Fitting a minibinder to an EthD domain-containing protein

How can a small helical protein cover a surface that mixes greasy side chains, exposed backbone and opposite charges? Burying nonpolar atoms is favorable, but polar groups that give up water need new partners. That is the problem posed by this site on an EthD domain-containing protein from an Actinomycetes bacterium. Structures and outcomes here are computed, not measured, with each effect coming from a comparison of predicted interfaces.

Target: MVKLVFVAYRKKGMTHEEYVERLKVHAELVMTVKDVTRMRKYVQVHPLPGDANVQFLAARGMTLDDMPDGMAEVWWDSVEDMYAGFSGEEGAKAAQLLVEDEARFLDVDRCIAFLADDKVIFDFGHERA

Starting binder, 63 residues: MTREQFERKMRRLMEEMEKTLEKLEEVGDENSPEYEVLMGMLFLVIVYMRDLIKRYAEEQEEQ

Computed backbone of the complex, before any changes:
């Protein structure tokens, strides 16, 4: 499997609450096009609320100014399947709808995206507790 | 974005479009899996070009 990692920054002037609400709408759009585009899995990564990140980043000498508003991960069976999912009229329309929706709430030129492969070094599962 | 940034991004997209079109011609067989993958690449490039133009035009109108 291959995945897209998308590091998201919200548009200037948007509150975090507005971003979260618009992200819900974006997730519904993804649900409508997941089969046409051959997406296998979609995960939203939400930074923890409150002081958790303030304290963690400060201890590491990192600034909150560069912290993304979130991250998305989307999986396909392969890079070839990803492109094949966009190869027809319906797939191309899905891509256009997704890109247009992203431009409504994201600072697109600041966002970072790349294709990746997971290498699991260890995994506890649920059995630690 | 600046005009220079827009032109650089557009040039990269146009180069990818041209490469993809050349590969489509080389493959030739519209029913092959390779052709399907290349069509997906082409459609995504076109979608990204359209988005880039739209965002740049909107920024110019706000000034």
């Amino acid at each position: 499997m291959v995945k897209l990692v998308f590091v998201a920054y919200r548009k200037k002037g948007m509150t975090h609450e507005e971003y979260v609400e618009r992200l819900k709408v974006h997730a519904e759009l993804v649900m409508t096009v997941k089969d046409v585009t051959r997406m296998r899995k979609y995960v939203q990564v939400h930074p923890l609320p409150g002081d958790a990140n303030v304290q963690f980043l400060a201890a590491r000498g990192m600034t909150l100014d560069d912290m993304p508003d979130g991250m998305a991960e989307v999986w396909w069976d392969s890079v070839e399947d990803m492109y094949a999912g966009f190869s027809g009229e319906e797939g191309a329309k899905a891509a256009q709808l997704l890109v247009e929706d992203e431009a409504r709430f994201l600072d697109v030129d600041r966002c970072i995206a790349f294709l990746a492969d997971d290498k699991v070094i260890f995994d506890f599962g649920h059995e630690r507790a | 974005m600046t005009r220079e940034q827009f032109e650089r991004k557009m040039r990269r997209l146009m180069e990818e479009m041209e490469k993809t079109l050349e590969k489509l011609e080389e493959v030739g067989d519209e029913n092959s899996p390779e052709y399907e993958v290349l069509m997906g690449m082409l459609f995504l490039v076109i979608v990204y070009m359209r988005d880039l133009i739209k965002r740049y035009a909107e920024e110019q109108e706000e000034q």

The binder's second helix lies across target residues Tyr83, Phe86, Ala95 and Val99 and the Ser87–Gly88 loop, with Arg38 at one end and Asp109 at the other. Substitutions are always in the binder, and each design is compared with the parent, the best design so far.

Does E36A strengthen the binder's hold on the target? Prediction: no, binding gets far weaker. Glu36, on the second helix, forms a salt bridge with target Arg38 and rests against Ala84. Alanine cannot pair with arginine, and no reliable bound arrangement emerges.

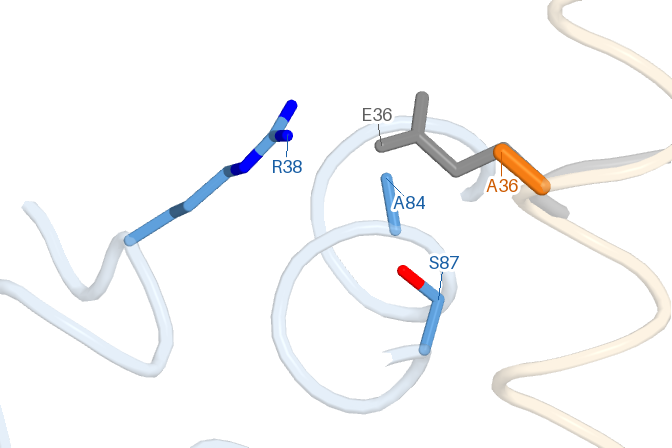
E36A on the parent's pose near Arg38, Ala84 and Ser87, with the old side chain gray, the new one orange and target residues blue. Each close-up shows one of several predicted models, with close polar atoms joined by dashes; a bond that most other predictions lack is treated as absent in the text.

Does R55M gain or lose affinity? Prediction: it loses a great deal. Farther along that helix, Arg55 lies against target Val108 and pairs with Asp109. Methionine offers length without charge, and the binder's placement becomes uncertain, suggesting that nonpolar contact alone is insufficient.

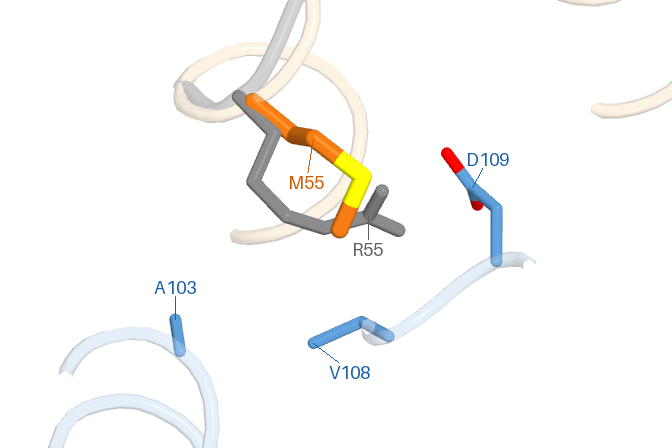
R55M on the parent's pose near Ala103, Val108 and Asp109.

Are F43Y, L44R and D51G together predicted to strengthen or weaken binding? Prediction: to weaken it greatly. In the parent, Phe43 covers target Ser87, Gly88 and Ala92, Leu44 meets Tyr83 and Phe86, and Asp51 touches Val99. The variant has no dependable pose. Arginine among aromatic rings and glycine in a helix are both plausible costs, but neither is isolated.

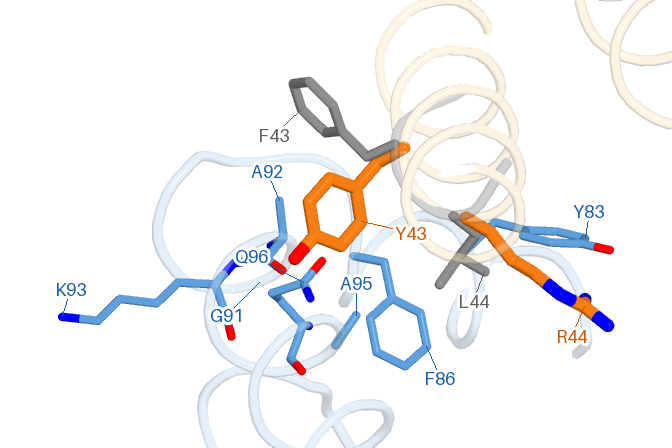
L44R and F43Y on the parent's pose near Tyr83, Phe86 and Ala92.

Would you expect L44M to help the binder engage? Prediction: no, it should hinder engagement. Methionine keeps target Phe86 and reaches Ala95, but gives up Tyr83. Branched leucine probably fits against the rings better than a flexible, unbranched chain.

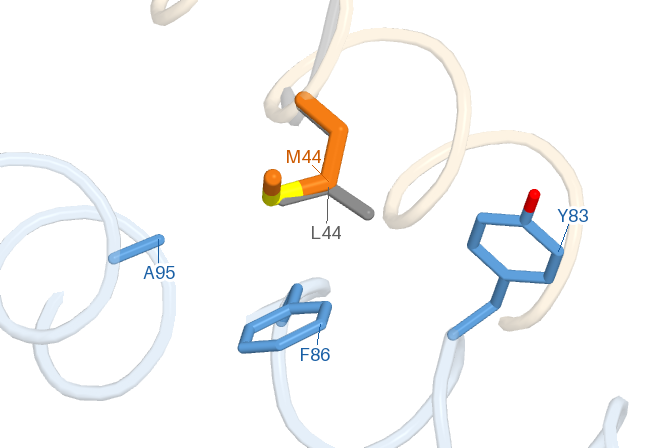
L44M with Tyr83, Phe86 and Ala95.

Following M1Q, E36Y and L44R, how does the design compare with the parent? Prediction: it binds far worse, with no settled placement. The binder's terminal Met1 only grazed target Asp109. Removing the acid facing Arg38 and putting a charge beside Phe86 seem likelier causes.

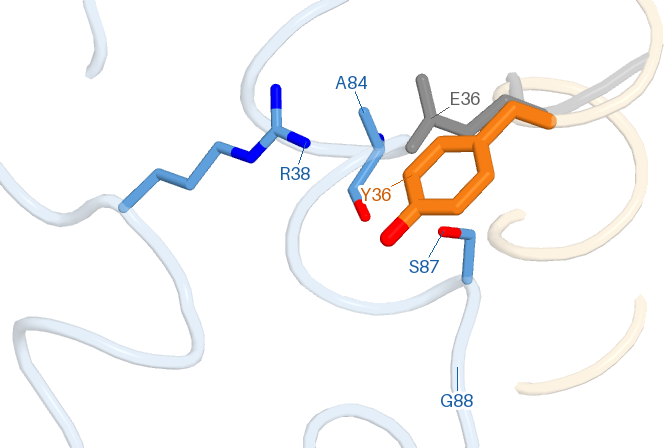
E36Y on the parent's pose near Arg38, Ala84, Ser87 and Gly88.

Do M41Y, V47L and R50Q tighten the hold? Prediction: no, binding gets much weaker. The parent's Met41 contacts target Tyr83, Val47 sits among Ala95, Gln96 and Val99, and Arg50 leans on Gln96. Larger side chains might crowd the interface, but without a trustworthy pose the cause stays open.

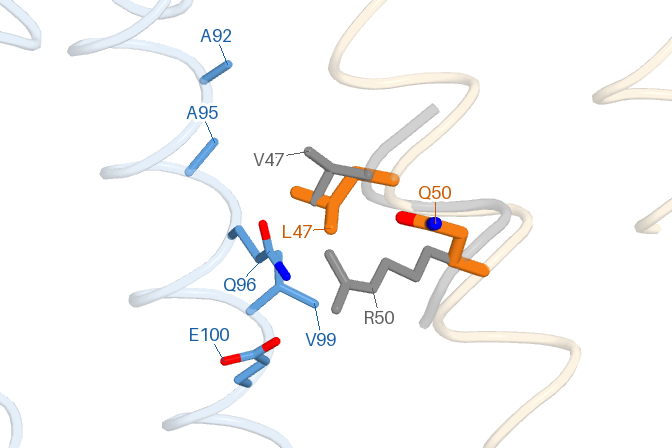
V47L and R50Q with Ala95, Gln96, Val99 and Glu100.

Is affinity gained or lost with E36Q? Prediction: much is lost. Glutamine still touches target Ala84 and adds a hydrogen bond to Ser87, but the salt bridge to Arg38 disappears. Since glutamine is nearly glutamate's shape, this points to the charge as what matters.

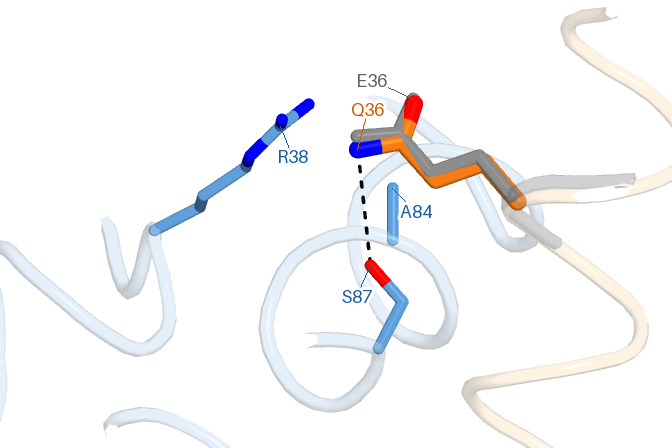
E36Q with Arg38, Ala84 and Ser87.

Is D51Y predicted to strengthen or weaken binding? Prediction: neither, it stays about the same. The ring keeps target Val99 and adds Ala103. Meanwhile binder Lys9, on the first helix, loses its salt bridge to Asp109, Arg55 leaves Val108, and Glu59 no longer sits near the like-charged Asp109. Gains and losses may cancel, and the parent stays.

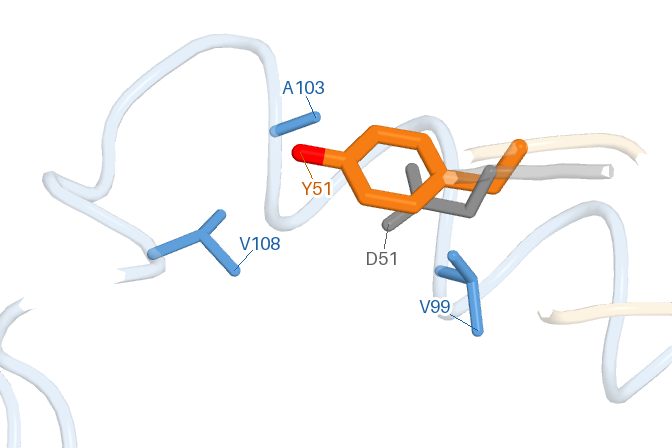
D51Y with Val99, Ala103 and Val108.

Should V47I help engagement? Prediction: no, engagement seems unaffected. Isoleucine meets the same target residues as valine, Ala95, Gln96 and Val99, so there appears to be room for its extra carbon. Binder Arg50 gains a salt bridge to Glu100 without evident benefit, and the substitution is not kept.

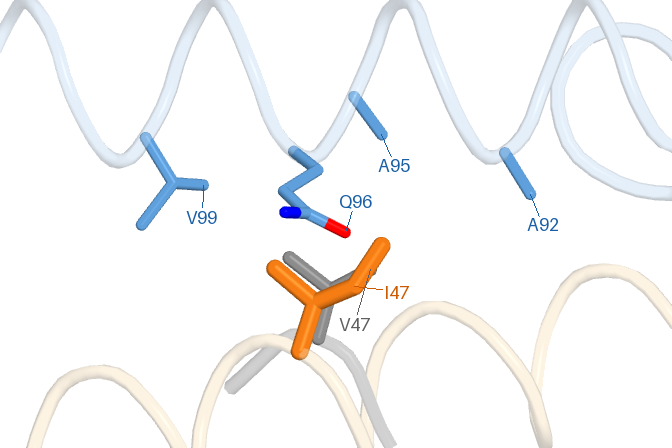
V47I with Ala92, Ala95, Gln96 and Val99.

After R55D, how does binding compare? Prediction: it is far worse, and the model cannot place the binder reliably. A short acid replaces the long base that reached target Val108 and Asp109, presumably turning attraction into repulsion.

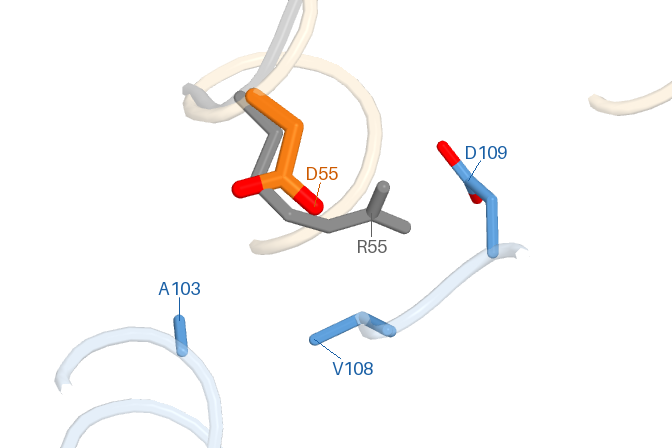
R55D on the parent's pose near Ala103, Val108 and Asp109.

Does R55Y strengthen the hold? Prediction: no, binding gets far weaker, again without a clear pose. Tyrosine offers bulk and a hydroxyl but, like methionine and aspartate, lacks a positive charge for target Asp109.

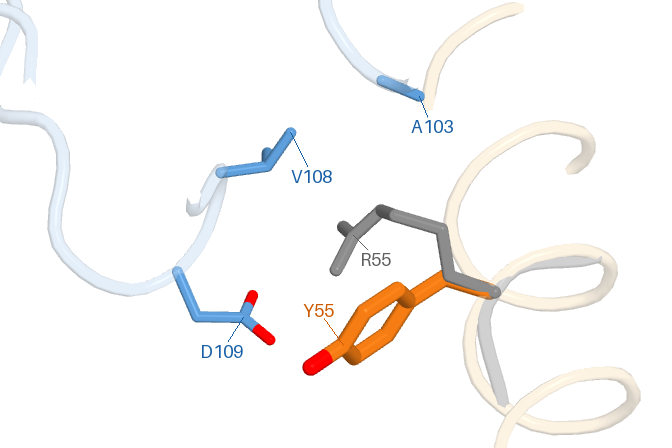
R55Y on the parent's pose near Ala103, Val108 and Asp109.

Do E36R, D51N and R55I gain or lose affinity? Prediction: they lose heavily, leaving the placement uncertain. Position 36 now matches the charge of target Arg38, and position 55 cannot pair with Asp109. Either could suffice, so little is learned about asparagine beside Val99.

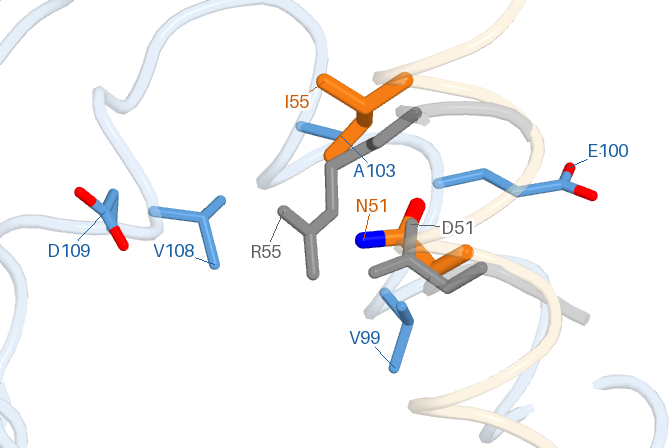
R55I and D51N with Val99, Ala103, Val108 and Asp109.

Are M39Q, R50S and R55T predicted to strengthen or weaken binding? Prediction: to weaken it sharply. Gln39 touches target Ser87 as methionine did, but the short Ser50 and Thr55 make no lasting contact, abandoning Gln96, Val108 and Asp109. This fits the earlier results at position 55, though the substitutions cannot be separated.

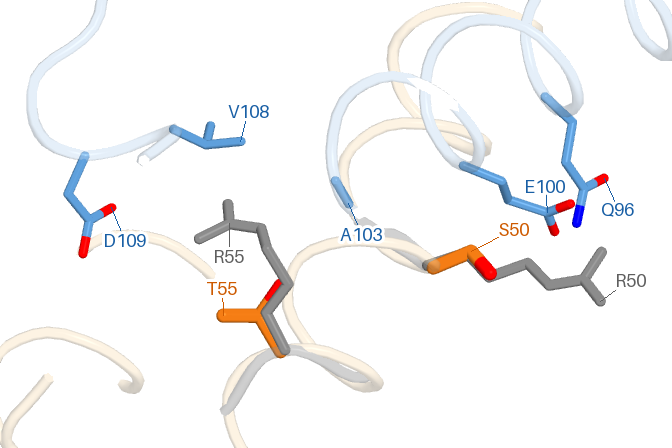
R55T and R50S with Gln96, Val108 and Asp109.

Would you expect F43N to help? Prediction: yes, it should. Phenylalanine lay over target Ser87, Gly88 and Ala92. Asparagine keeps Ala92 and hydrogen-bonds to the backbone of Phe86 and Ser87. A small amide probably suits this spot because it satisfies polar groups that a ring can only cover. This design becomes the parent.

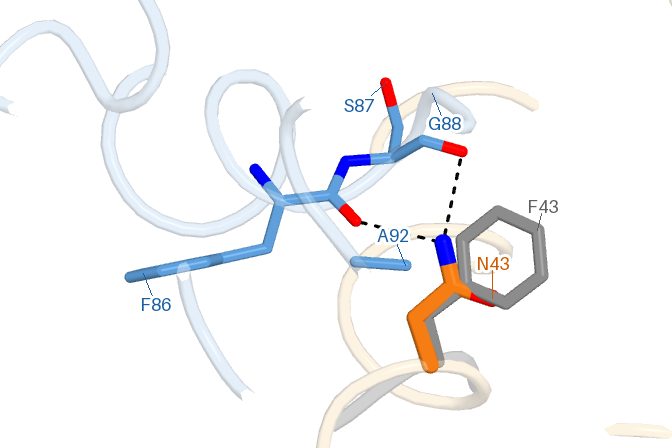
F43N with Phe86, Ser87, Gly88 and Ala92.

Following V37A, M39D and V47I, how does the design compare? Prediction: it binds comparably. Ala37 keeps target Glu80 but loses Tyr83, Asp39 stays on Ser87 and adds a hydrogen bond to the Gly88 backbone, and Ile47 also reaches Ala92. Binder Asn43 trades its Ser87 bond for one to Gly88, and Arg50 loses a hydrogen bond to Gln96. These changes may offset one another, and the parent is unchanged.

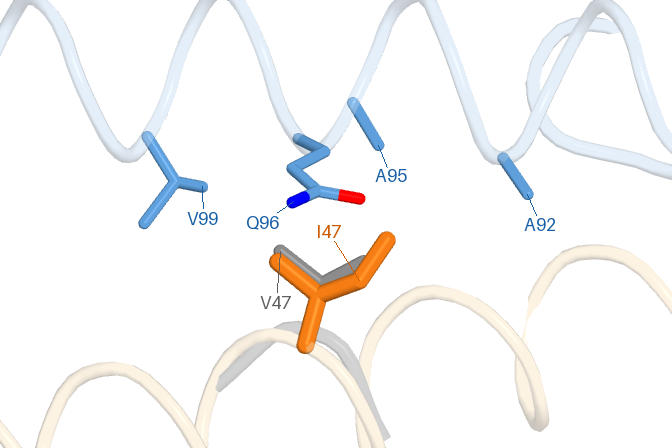
V47I with Ala92, Ala95, Gln96 and Val99.

Do K9D, N43G and D51A strengthen the hold? Prediction: no, binding gets far weaker. Asp9 forfeits the salt bridge to target Asp109, Gly43 loses the backbone hydrogen bonds, and Ala51 merely brushes Val99. Binder Met39 also leaves Ser87. The losses are widespread, and none can be singled out.

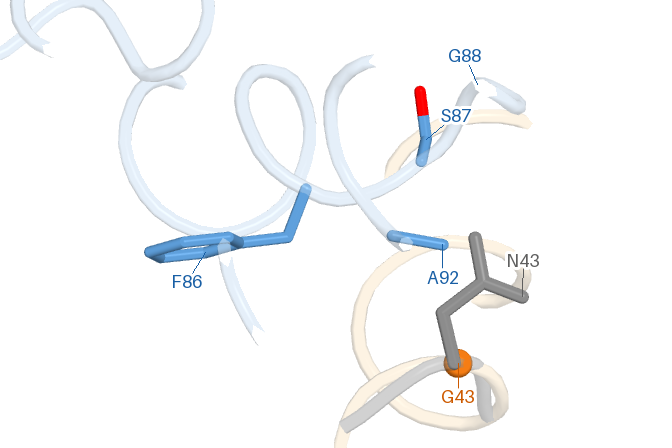
N43G with Phe86, Ser87, Gly88 and Ala92.

Is affinity gained or lost with G40Y, L44F and D51Y? Prediction: much is lost, and no convincing pose remains. Binder Gly40 lightly touches target Tyr83, Phe86 and Ser87, next to Leu44. Since D51Y alone was tolerated in the earlier parent, crowding by rings at 40 and 44 is the likelier explanation.

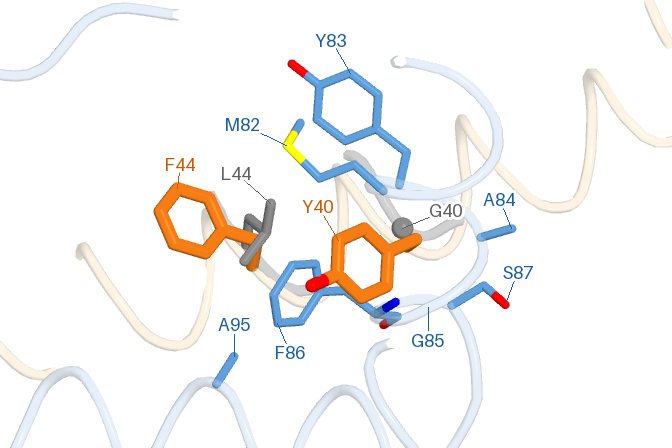
L44F and G40Y on the parent's pose near Tyr83, Phe86 and Ser87.

Are M1P, M39D and M41R predicted to strengthen or weaken binding? Prediction: to strengthen it. Pro1 rests against target Asp109, which methionine only skimmed. Asp39 keeps Ser87 and bonds to the Gly88 backbone, while Arg41 takes over methionine's contact with Tyr83. Binder Asn43 again switches from Ser87 to Gly88. These loop bonds also appeared without a net gain when M39D had other partners, so no single substitution earns the credit. All three are kept.

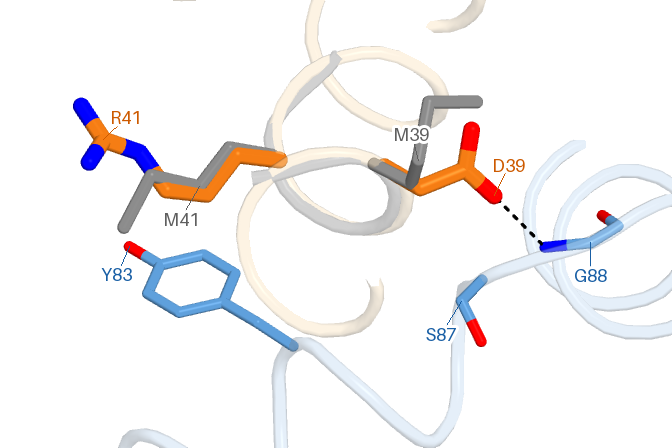
M39D and M41R with Tyr83, Ser87 and Gly88.

The best design therefore carries M1P, M39D, M41R and F43N. It is predicted to bind far better than the start, with a confidently modelled interface.

Final binder: PTREQFERKMRRLMEEMEKTLEKLEEVGDENSPEYEVLDGRLNLVIVYMRDLIKRYAEEQEEQ

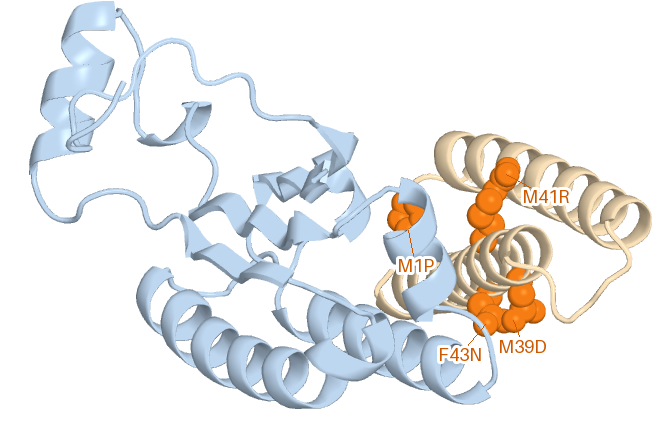
The final complex, target pale blue and binder pale orange, with side chains that differ from the start as orange spheres.

What does this target want? The predictions favor complementary charges at the ends of the binder's second helix: Glu36 for target Arg38, and Arg55 for Asp109, which binder Lys9 also meets. Between them, they favor leucine at 44 against Tyr83 and Phe86, and valine or isoleucine at 47 against Ala95 and Val99. Beside the target's loop, they favor a small polar side chain, Asn43, that bonds to backbone. Pro1, Asp39 and Arg41 are supported only as a group, while position 51 accepts aspartate or tyrosine.

The predictions argue most clearly against neutralizing or reversing the charges at 36 and 55, and less strongly against methionine at 44. Arginine at 44 and rings at 40 and 44 also look worth avoiding, although they were tried only alongside other substitutions.